A protein surface that mixes exposed hydrocarbon with charged side chains sets a binder a double problem: it must cover the greasy parts while leaving the polar groups either water or a partner. The target here, a helix-turn-helix domain from Lachnospira eligens, offered such a surface to a three-helix minibinder of 64 residues.

Target sequence: MTVNERIFDLMEKKNIKYADLARYLDVRNNVITNWYNRGTEPPIKYIVPICELLGVSIYELLDIQDCTDKKILDAYYAASSGTQEAVRKLLDIPEDQDKKSLSSKIG

Starting binder: SEEELEEELAEVIMVLLRRGEANREQAIAVAFKLARQYGLFGDASPEETKAEVMEIAEELRRRQ

Computed backbone of the complex, before any changes:
Amino acid sequence: MTVNERIFDLMEKKNIKYADLARYLDVRNNVITNWYNRGTEPPIKYIVPICELLGVSIYELLDIQDCTDKKILDAYYAASSGTQEAVRKLLDIPEDQDKKSLSSKIG
Amino acid sequence: SEEELEEELAEVIMVLLRRGEANREQAIAVAFKLARQYGLFGDASPEETKAEVMEIAEELRRRQ
Repeated sequence: MTVNERIFDLMEKKNIKYADLARYLDVRNNVITNWYNRGTEPPIKYIVPICELLGVSIYELLDIQDCTDKKILDAYYAASSGTQEAVRKLLDIPEDQDKKSLSSKIG
Repeated sequence: SEEELEEELAEVIMVLLRRGEANREQAIAVAFKLARQYGLFGDASPEETKAEVMEIAEELRRRQ
């Protein structure tokens, strides 16, 4: 099931109208109806706001379950060490000027 | 474009981490899933995938 299909299934189940989604995302109604009619995935930037409006987690929207989560992680750990390190660096965004354990930037 | 998709993917991951909605492993799973579903890395080998992910990480560092 695609993300598109998942979104519109959830909207139907929760009785959320296209106009409500369009207003929440600050787009015209026809943007939403075009996604539905063409089966296109919405831009990634809308995924979080869509989760907020639908009242679901990103895991539910993406259909990531414990089994699926494990399979994805298994594939990640089977990838080269370079790929693993690159993904980890993406996720380990340096704290800006934030403190760790109330220490200075050094700590 | 791929650059816009990468920036958007990185933003999603950053939001999940800041909200406590993902630990590190969950964030990896979401990133990999989104990248595959949106064709972000195409047919890239693991080494080419590394380059793309590192570019995203550098962009996030500059933004942070």

All structures and outcomes below were computed, and none came from measurement. At the start, the binder's helix 1 lay against target I44, K45, V48, E52 and I58. Helix 2 ran across target residues from E41 to D92, and helix 3 met T83, A86, V87 and L90. Each trial was compared with the baseline, the best design up to that point.

The first trial, E8W, replaced a helix 1 glutamate that lay against target I44 and K45 and hydrogen-bonded to their backbone. Our model estimated that the mutation greatly diminished binding. The variant could not be placed reliably on the target. Tryptophan is bulky and cannot accept hydrogen bonds as a carboxylate does, and either difference may have mattered.

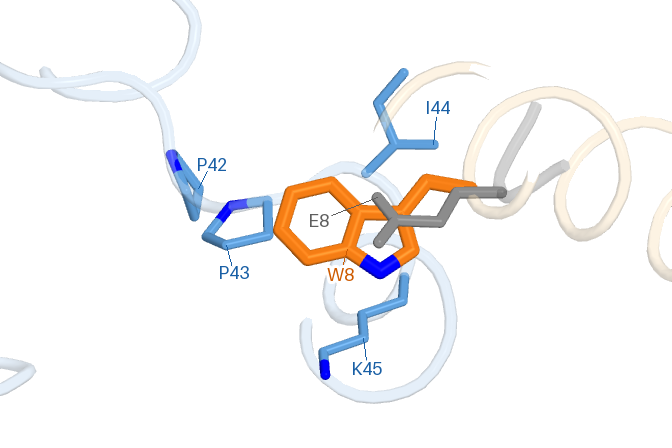
E8W laid onto the baseline pose near target P42, P43, I44 and K45, with the old side chain gray, the new one orange and target residues blue. Only one of the repeated predictions is pictured each time, with dashes for its possible hydrogen bonds; some don't hold up in repeat predictions, and the text doesn't count them.

The second trial combined R19P and V53L. Binder R19, in helix 1, formed a salt bridge with target E52, while V53, in helix 3, rested on A86, V87 and L90. With both mutations in the binder, predicted affinity fell steeply, and no dependable complex emerged. Proline removes the charge and tends to break helices, making it the likelier cause, although neither mutation was tested alone.

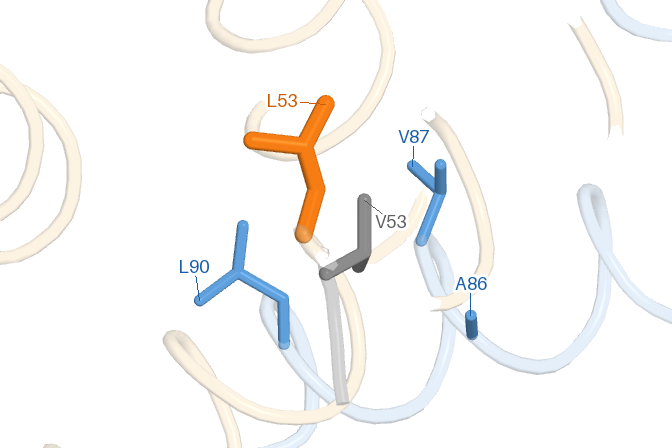
V53L laid onto the baseline pose beside target A86, V87 and L90.

Next came V30K, at a helix 2 valine that sat on target I58 and Y59. Computed against the baseline, the result was strongly negative for binding. The binder's position became uncertain, probably because a long, charged side chain suited this hydrophobic patch poorly.

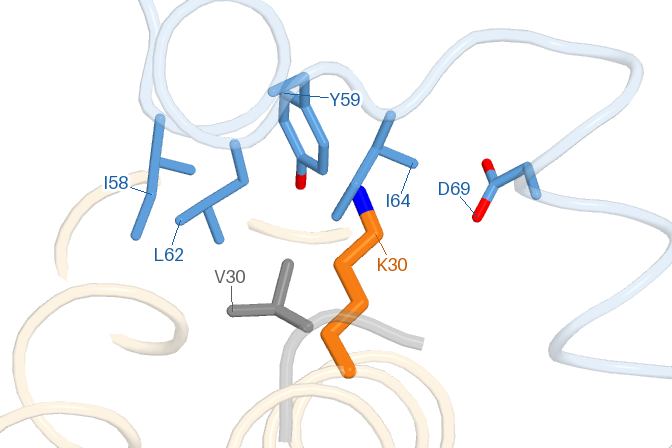
V30K laid onto the baseline pose among target I58, Y59, L62, I64 and D69.

V30F offered the same I58 and Y59 patch an aromatic ring. This mutation was predicted to disfavor binding heavily, again leaving no trustworthy arrangement of the two chains. Hydrophobicity alone was evidently insufficient. Lysine and phenylalanine are both larger than valine, which suggested a limit on space.

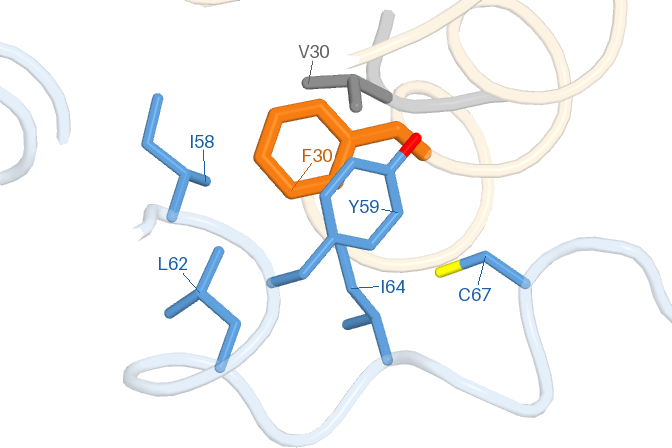
V30F with target I58, Y59, L62, I64 and C67.

P46E changed a helix 3 proline that only grazed target S80 and T83. Our model estimated that binding was essentially unchanged, and the baseline was retained. The binder shifted, and the glutamate found no lasting partner. A position so peripheral probably had little to contribute either way.

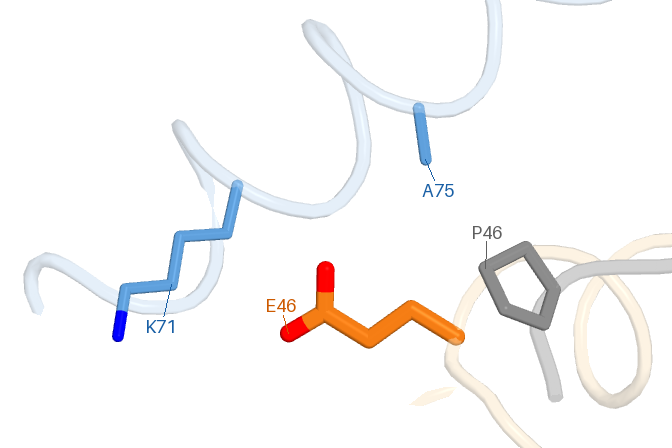
P46E near target K71 and A75, with the old binder laid onto the new pose.

Y38H altered a helix 2 tyrosine that covered target E41, P42 and I44 and hydrogen-bonded to the P42 backbone. With histidine there, predicted affinity fell. In a shifted pose, the new ring kept the hydrogen bond and touched E41, P43 and I44, while binder L34 also reached I44. Since the bond survived, tyrosine's advantage may have lain in its longer reach and broader hydrophobic face.

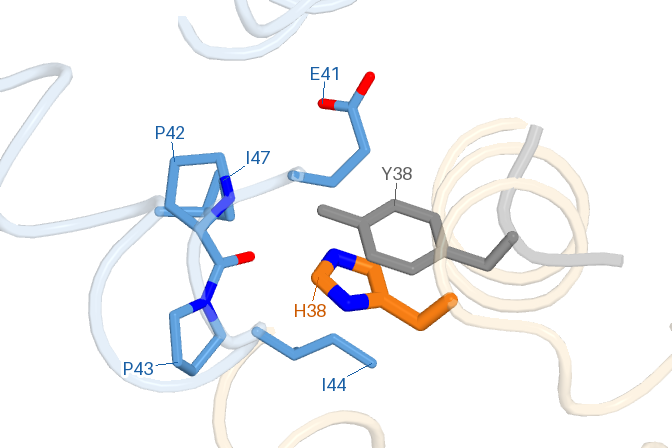
Y38H with target E41, P42, P43, I44 and I47.

I28F and A29L enlarged two neighbors in helix 2. Binder I28 was nestled against target Y76, V87 and L91, whereas A29 brushed I64, D69 and I72. The computed comparison with the baseline was negative for binding, and the variant had no well-defined placement. Crowding was a plausible cause, but it could not be assigned to either residue.

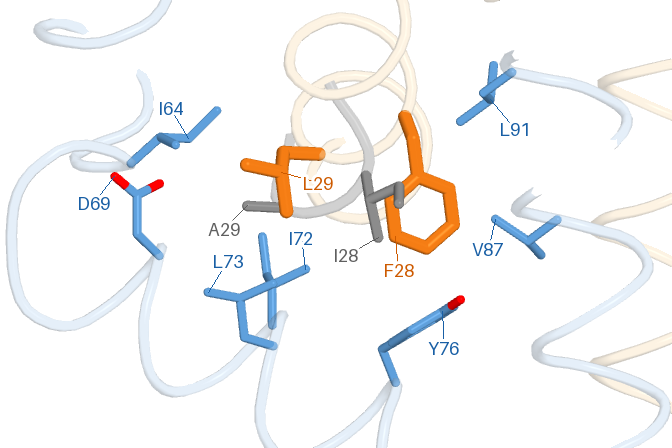
I28F and A29L among target I64, D69, I72, L73, Y76, V87 and L91.

L5E put a charge in place of a helix 1 leucine that leaned on target I44. The mutation was predicted to favor binding, and the variant became the baseline. The glutamate only skimmed I44, while binder Q37 gained contact with target V3. These contacts did not clearly explain the gain. Glutamate often stabilizes the amino-terminal end of a helix, and it may also have let the binder settle differently.

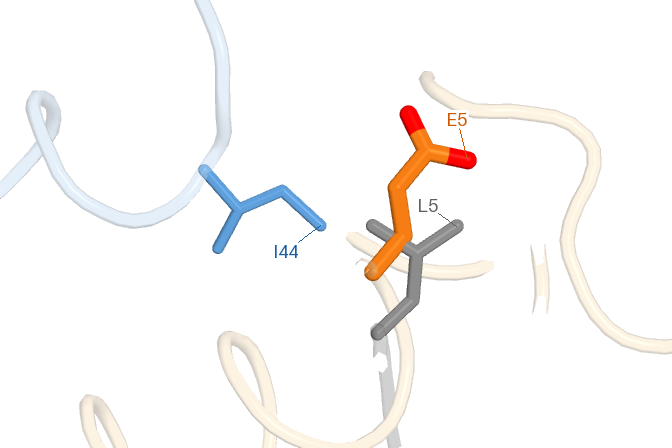
L5E beside target I44, with the old binder laid onto the new pose.

N23E changed an asparagine in the loop before helix 2 that had no persistent contact with the target. Our model estimated that it sharply diminished binding. The glutamate also stayed clear of the target, yet the binder moved. Asparagine often caps the start of a helix, so the damage may have arisen within the binder itself.

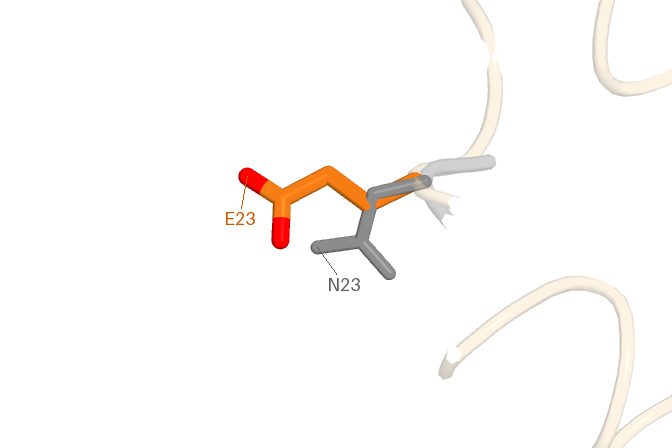
N23E with the old binder laid onto the new pose, and no target residue close enough to draw.

Q37R lengthened the helix 2 glutamine that now touched target V3 and gave it a positive charge. With arginine in the binder, predicted affinity dropped. The V3 contact remained, but the pose shifted and binder E8 lost its hydrogen bond to the I44 backbone. Arginine formed no salt bridge with nearby target E41, and accommodating it may have disturbed the fit elsewhere.

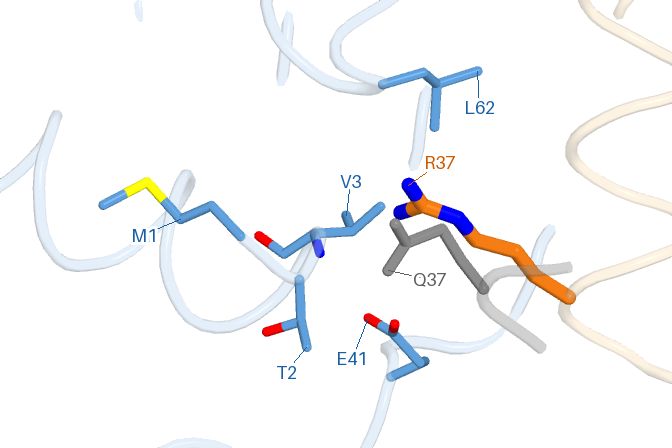
Q37R with target M1, T2, V3, E41 and L62.

L34G removed the helix 2 side chain that pressed on target L62. Relative to the baseline, the computed effect on binding was severely negative, and the chains no longer docked convincingly. Glycine probably both left a hydrophobic gap and made the helix less stable.

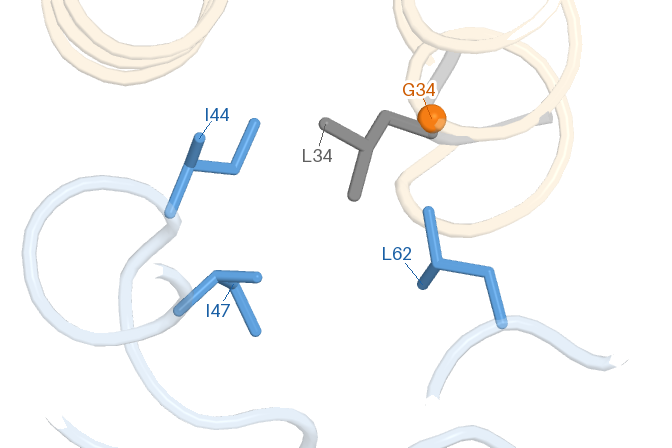
L34G laid onto the baseline pose near target I44, I47 and L62.

E21I and R24F were tried together. Binder E21, in the loop, hydrogen-bonded through its backbone to target Y59. R24, in helix 2, had begun with a salt bridge to target D92 but had no stable partner in this baseline. The pair had a neutral predicted influence on binding and was not kept. Despite a shift in pose, I21 preserved the hydrogen bond and F24 remained unengaged, consistent with a main-chain bond tolerating a different side chain.

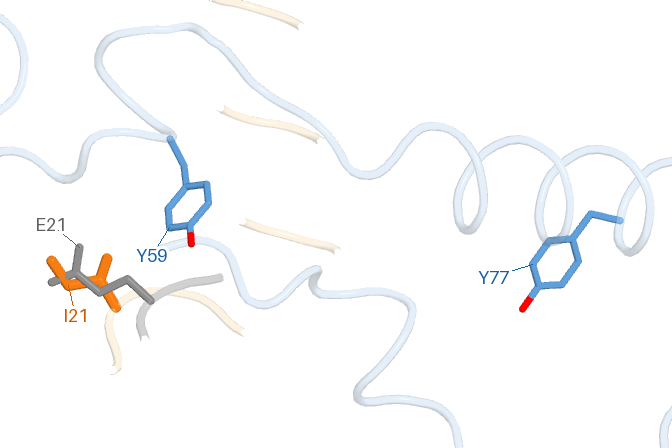
E21I beside target Y59 and Y77.

Q37I returned to the glutamine touching target V3, this time with a branched hydrocarbon. Our model estimated that it boosted binding, and it joined L5E in the baseline. The binder shifted, and I37 lay against target E41 instead. A compact nonpolar side chain may have fitted the hydrocarbon stem of that glutamate better than the longer, polar glutamine or arginine could.

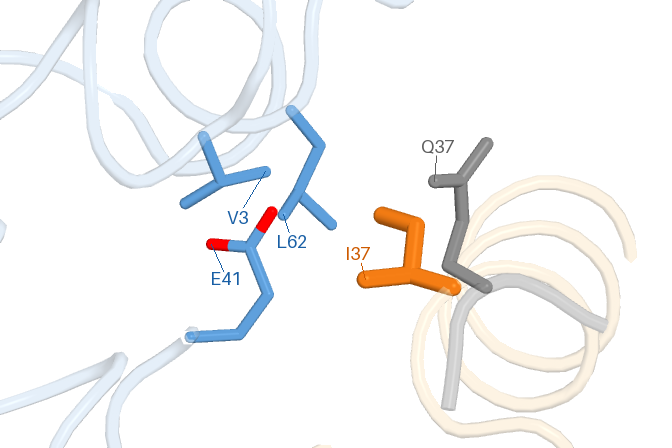
Q37I near target V3, E41 and L62, with the old binder laid onto the new pose.

T49V and K50Y changed adjacent residues in helix 3. They had originally touched target T83 and A86, respectively, but neither still made regular contact. With both mutations in place, predicted affinity rose greatly, and both were carried forward. Neither new residue engaged the target. The pose moved, binder I28 left target V87 and L91, and binder K33 left I72. The contacts therefore offered no direct explanation, and an effect on the binder's own packing, from either mutation or both, remained conjecture.

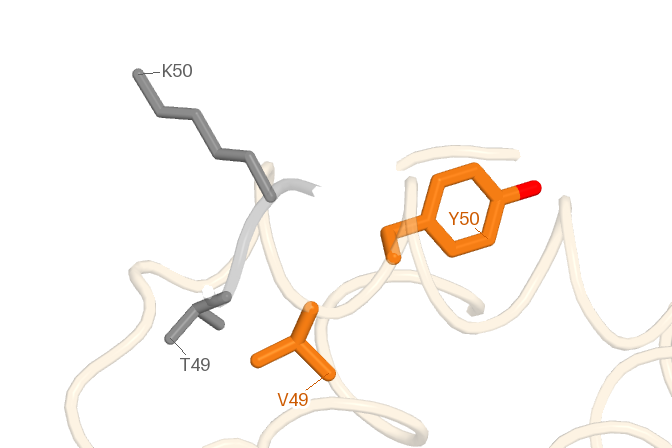
K50Y and T49V with the old binder laid onto the new pose, and no target residue close enough to draw.

E8Q and V12N placed two amides on helix 1. Binder E8 still lay on target I44 and K45, hydrogen-bonding to the K45 backbone, and V12 rested on V48. Computed against the new baseline, the pair was strongly negative for binding. Yet Q8 kept the glutamate's contacts, N12 stayed on V48 and added a hydrogen bond to the I44 backbone, and binder L9 reached I44. Losing a negative charge near K45, burying a polar group against V48, or both may have outweighed those additions.

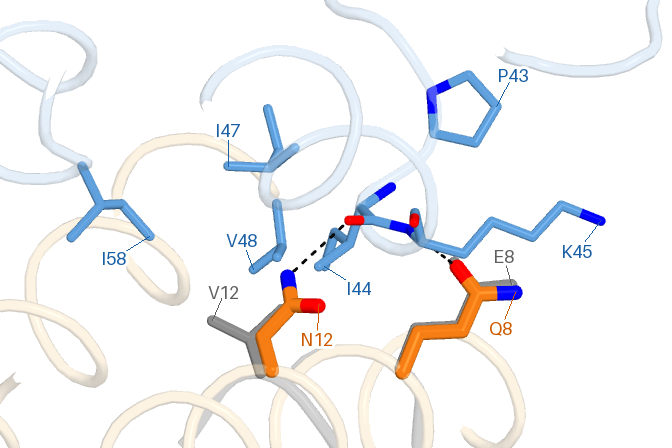
E8Q and V12N with target P43, I44, K45, I47, V48 and I58.

A22F enlarged a loop alanine that made only glancing contact with target Y59. The mutation was predicted to disfavor binding. The ring did settle against target I58 and Y59, but the backbone hydrogen bond from binder E21 to Y59 disappeared. The added bulk probably displaced the loop at a cost that the new packing did not repay.

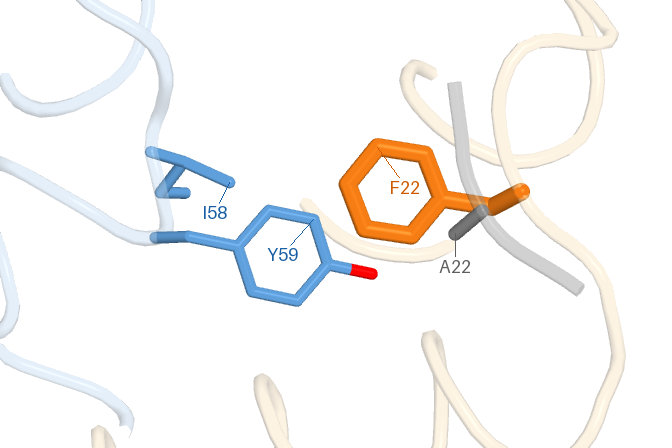
A22F beside target I58 and Y59.

V12A and V30Y shrank one valine and enlarged another. Binder V12 touched target V48, and V30 now contacted I58, Y59 and I64. Our model estimated that the pair greatly diminished binding. A12 scarcely reached V48, while Y30 kept the valine's partners. Binder L9 and L16 gained contact with target I44 and V48, respectively, but the bond from E21 to Y59 was lost. The result fitted the suspected size limit at position 30, though thinner packing at position 12 could also have been responsible.

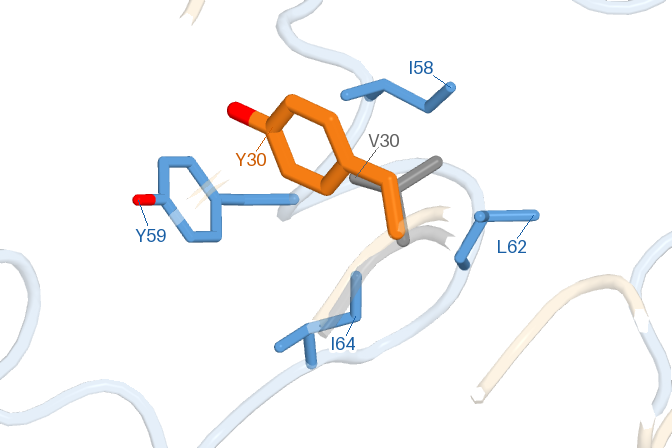
V30Y among target I58, Y59, L62 and I64.

E8V put a small hydrocarbon in place of the glutamate that lay on target I44 and K45 and bonded to the K45 backbone. With valine in the binder, predicted affinity fell. V8 touched both residues but could not make the hydrogen bond. New contacts from binder E5 and L34 to target I44, and from Y38 to P43, did not compensate. Every variant at position 8 had lacked the carboxylate, suggesting that this group mattered beyond simple packing.

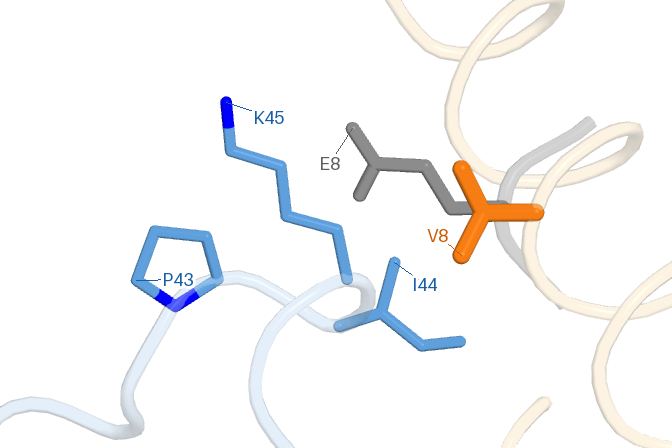
E8V beside target P43, I44 and K45.

The best design overall was therefore the one carrying L5E, Q37I, T49V and K50Y. It was predicted to bind far better than the starting design, with a confidently modelled interface.

Final binder: SEEEEEEELAEVIMVLLRRGEANREQAIAVAFKLARIYGLFGDASPEEVYAEVMEIAEELRRRQ

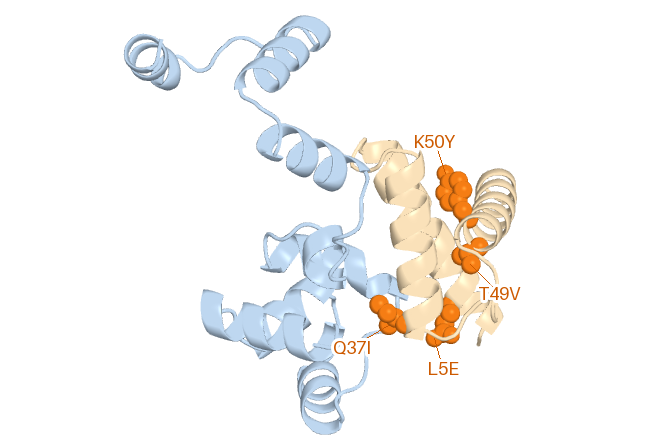
The final complex, with the target pale blue, the binder pale orange and the side chains that differ from the start as orange spheres.

The predictions favored an interface carried by helices 1 and 2 and the loop between them. Its hydrophobic center used modest aliphatic side chains: binder V12 on target V48, L16 on I58, V30 on I58, Y59 and I64, and L34 on L62. Beside these, they favored isoleucine at position 37 against target E41 and tyrosine at position 38 over E41, P42 and I44. Polar contacts framed this center, with binder E8 bonded to the K45 backbone, Y38 to the P42 backbone, K33 to the L62 backbone, the E21 backbone to Y59, and R19 paired with E52. Binder Q26 also covered Y59, although it, L16 and K33 were never varied.

Away from the main contacts, the predictions favored glutamate at position 5, asparagine at position 23, and V49 together with Y50. They argued against removing the carboxylate at position 8, adding bulk at 22 or 30, and placing glycine at 34, arginine at 37 or histidine at 38. On this surface, extra contacts were a poor guide to predicted affinity, and side chains that fitted the available space while preserving the surrounding hydrogen bonds generally fared better.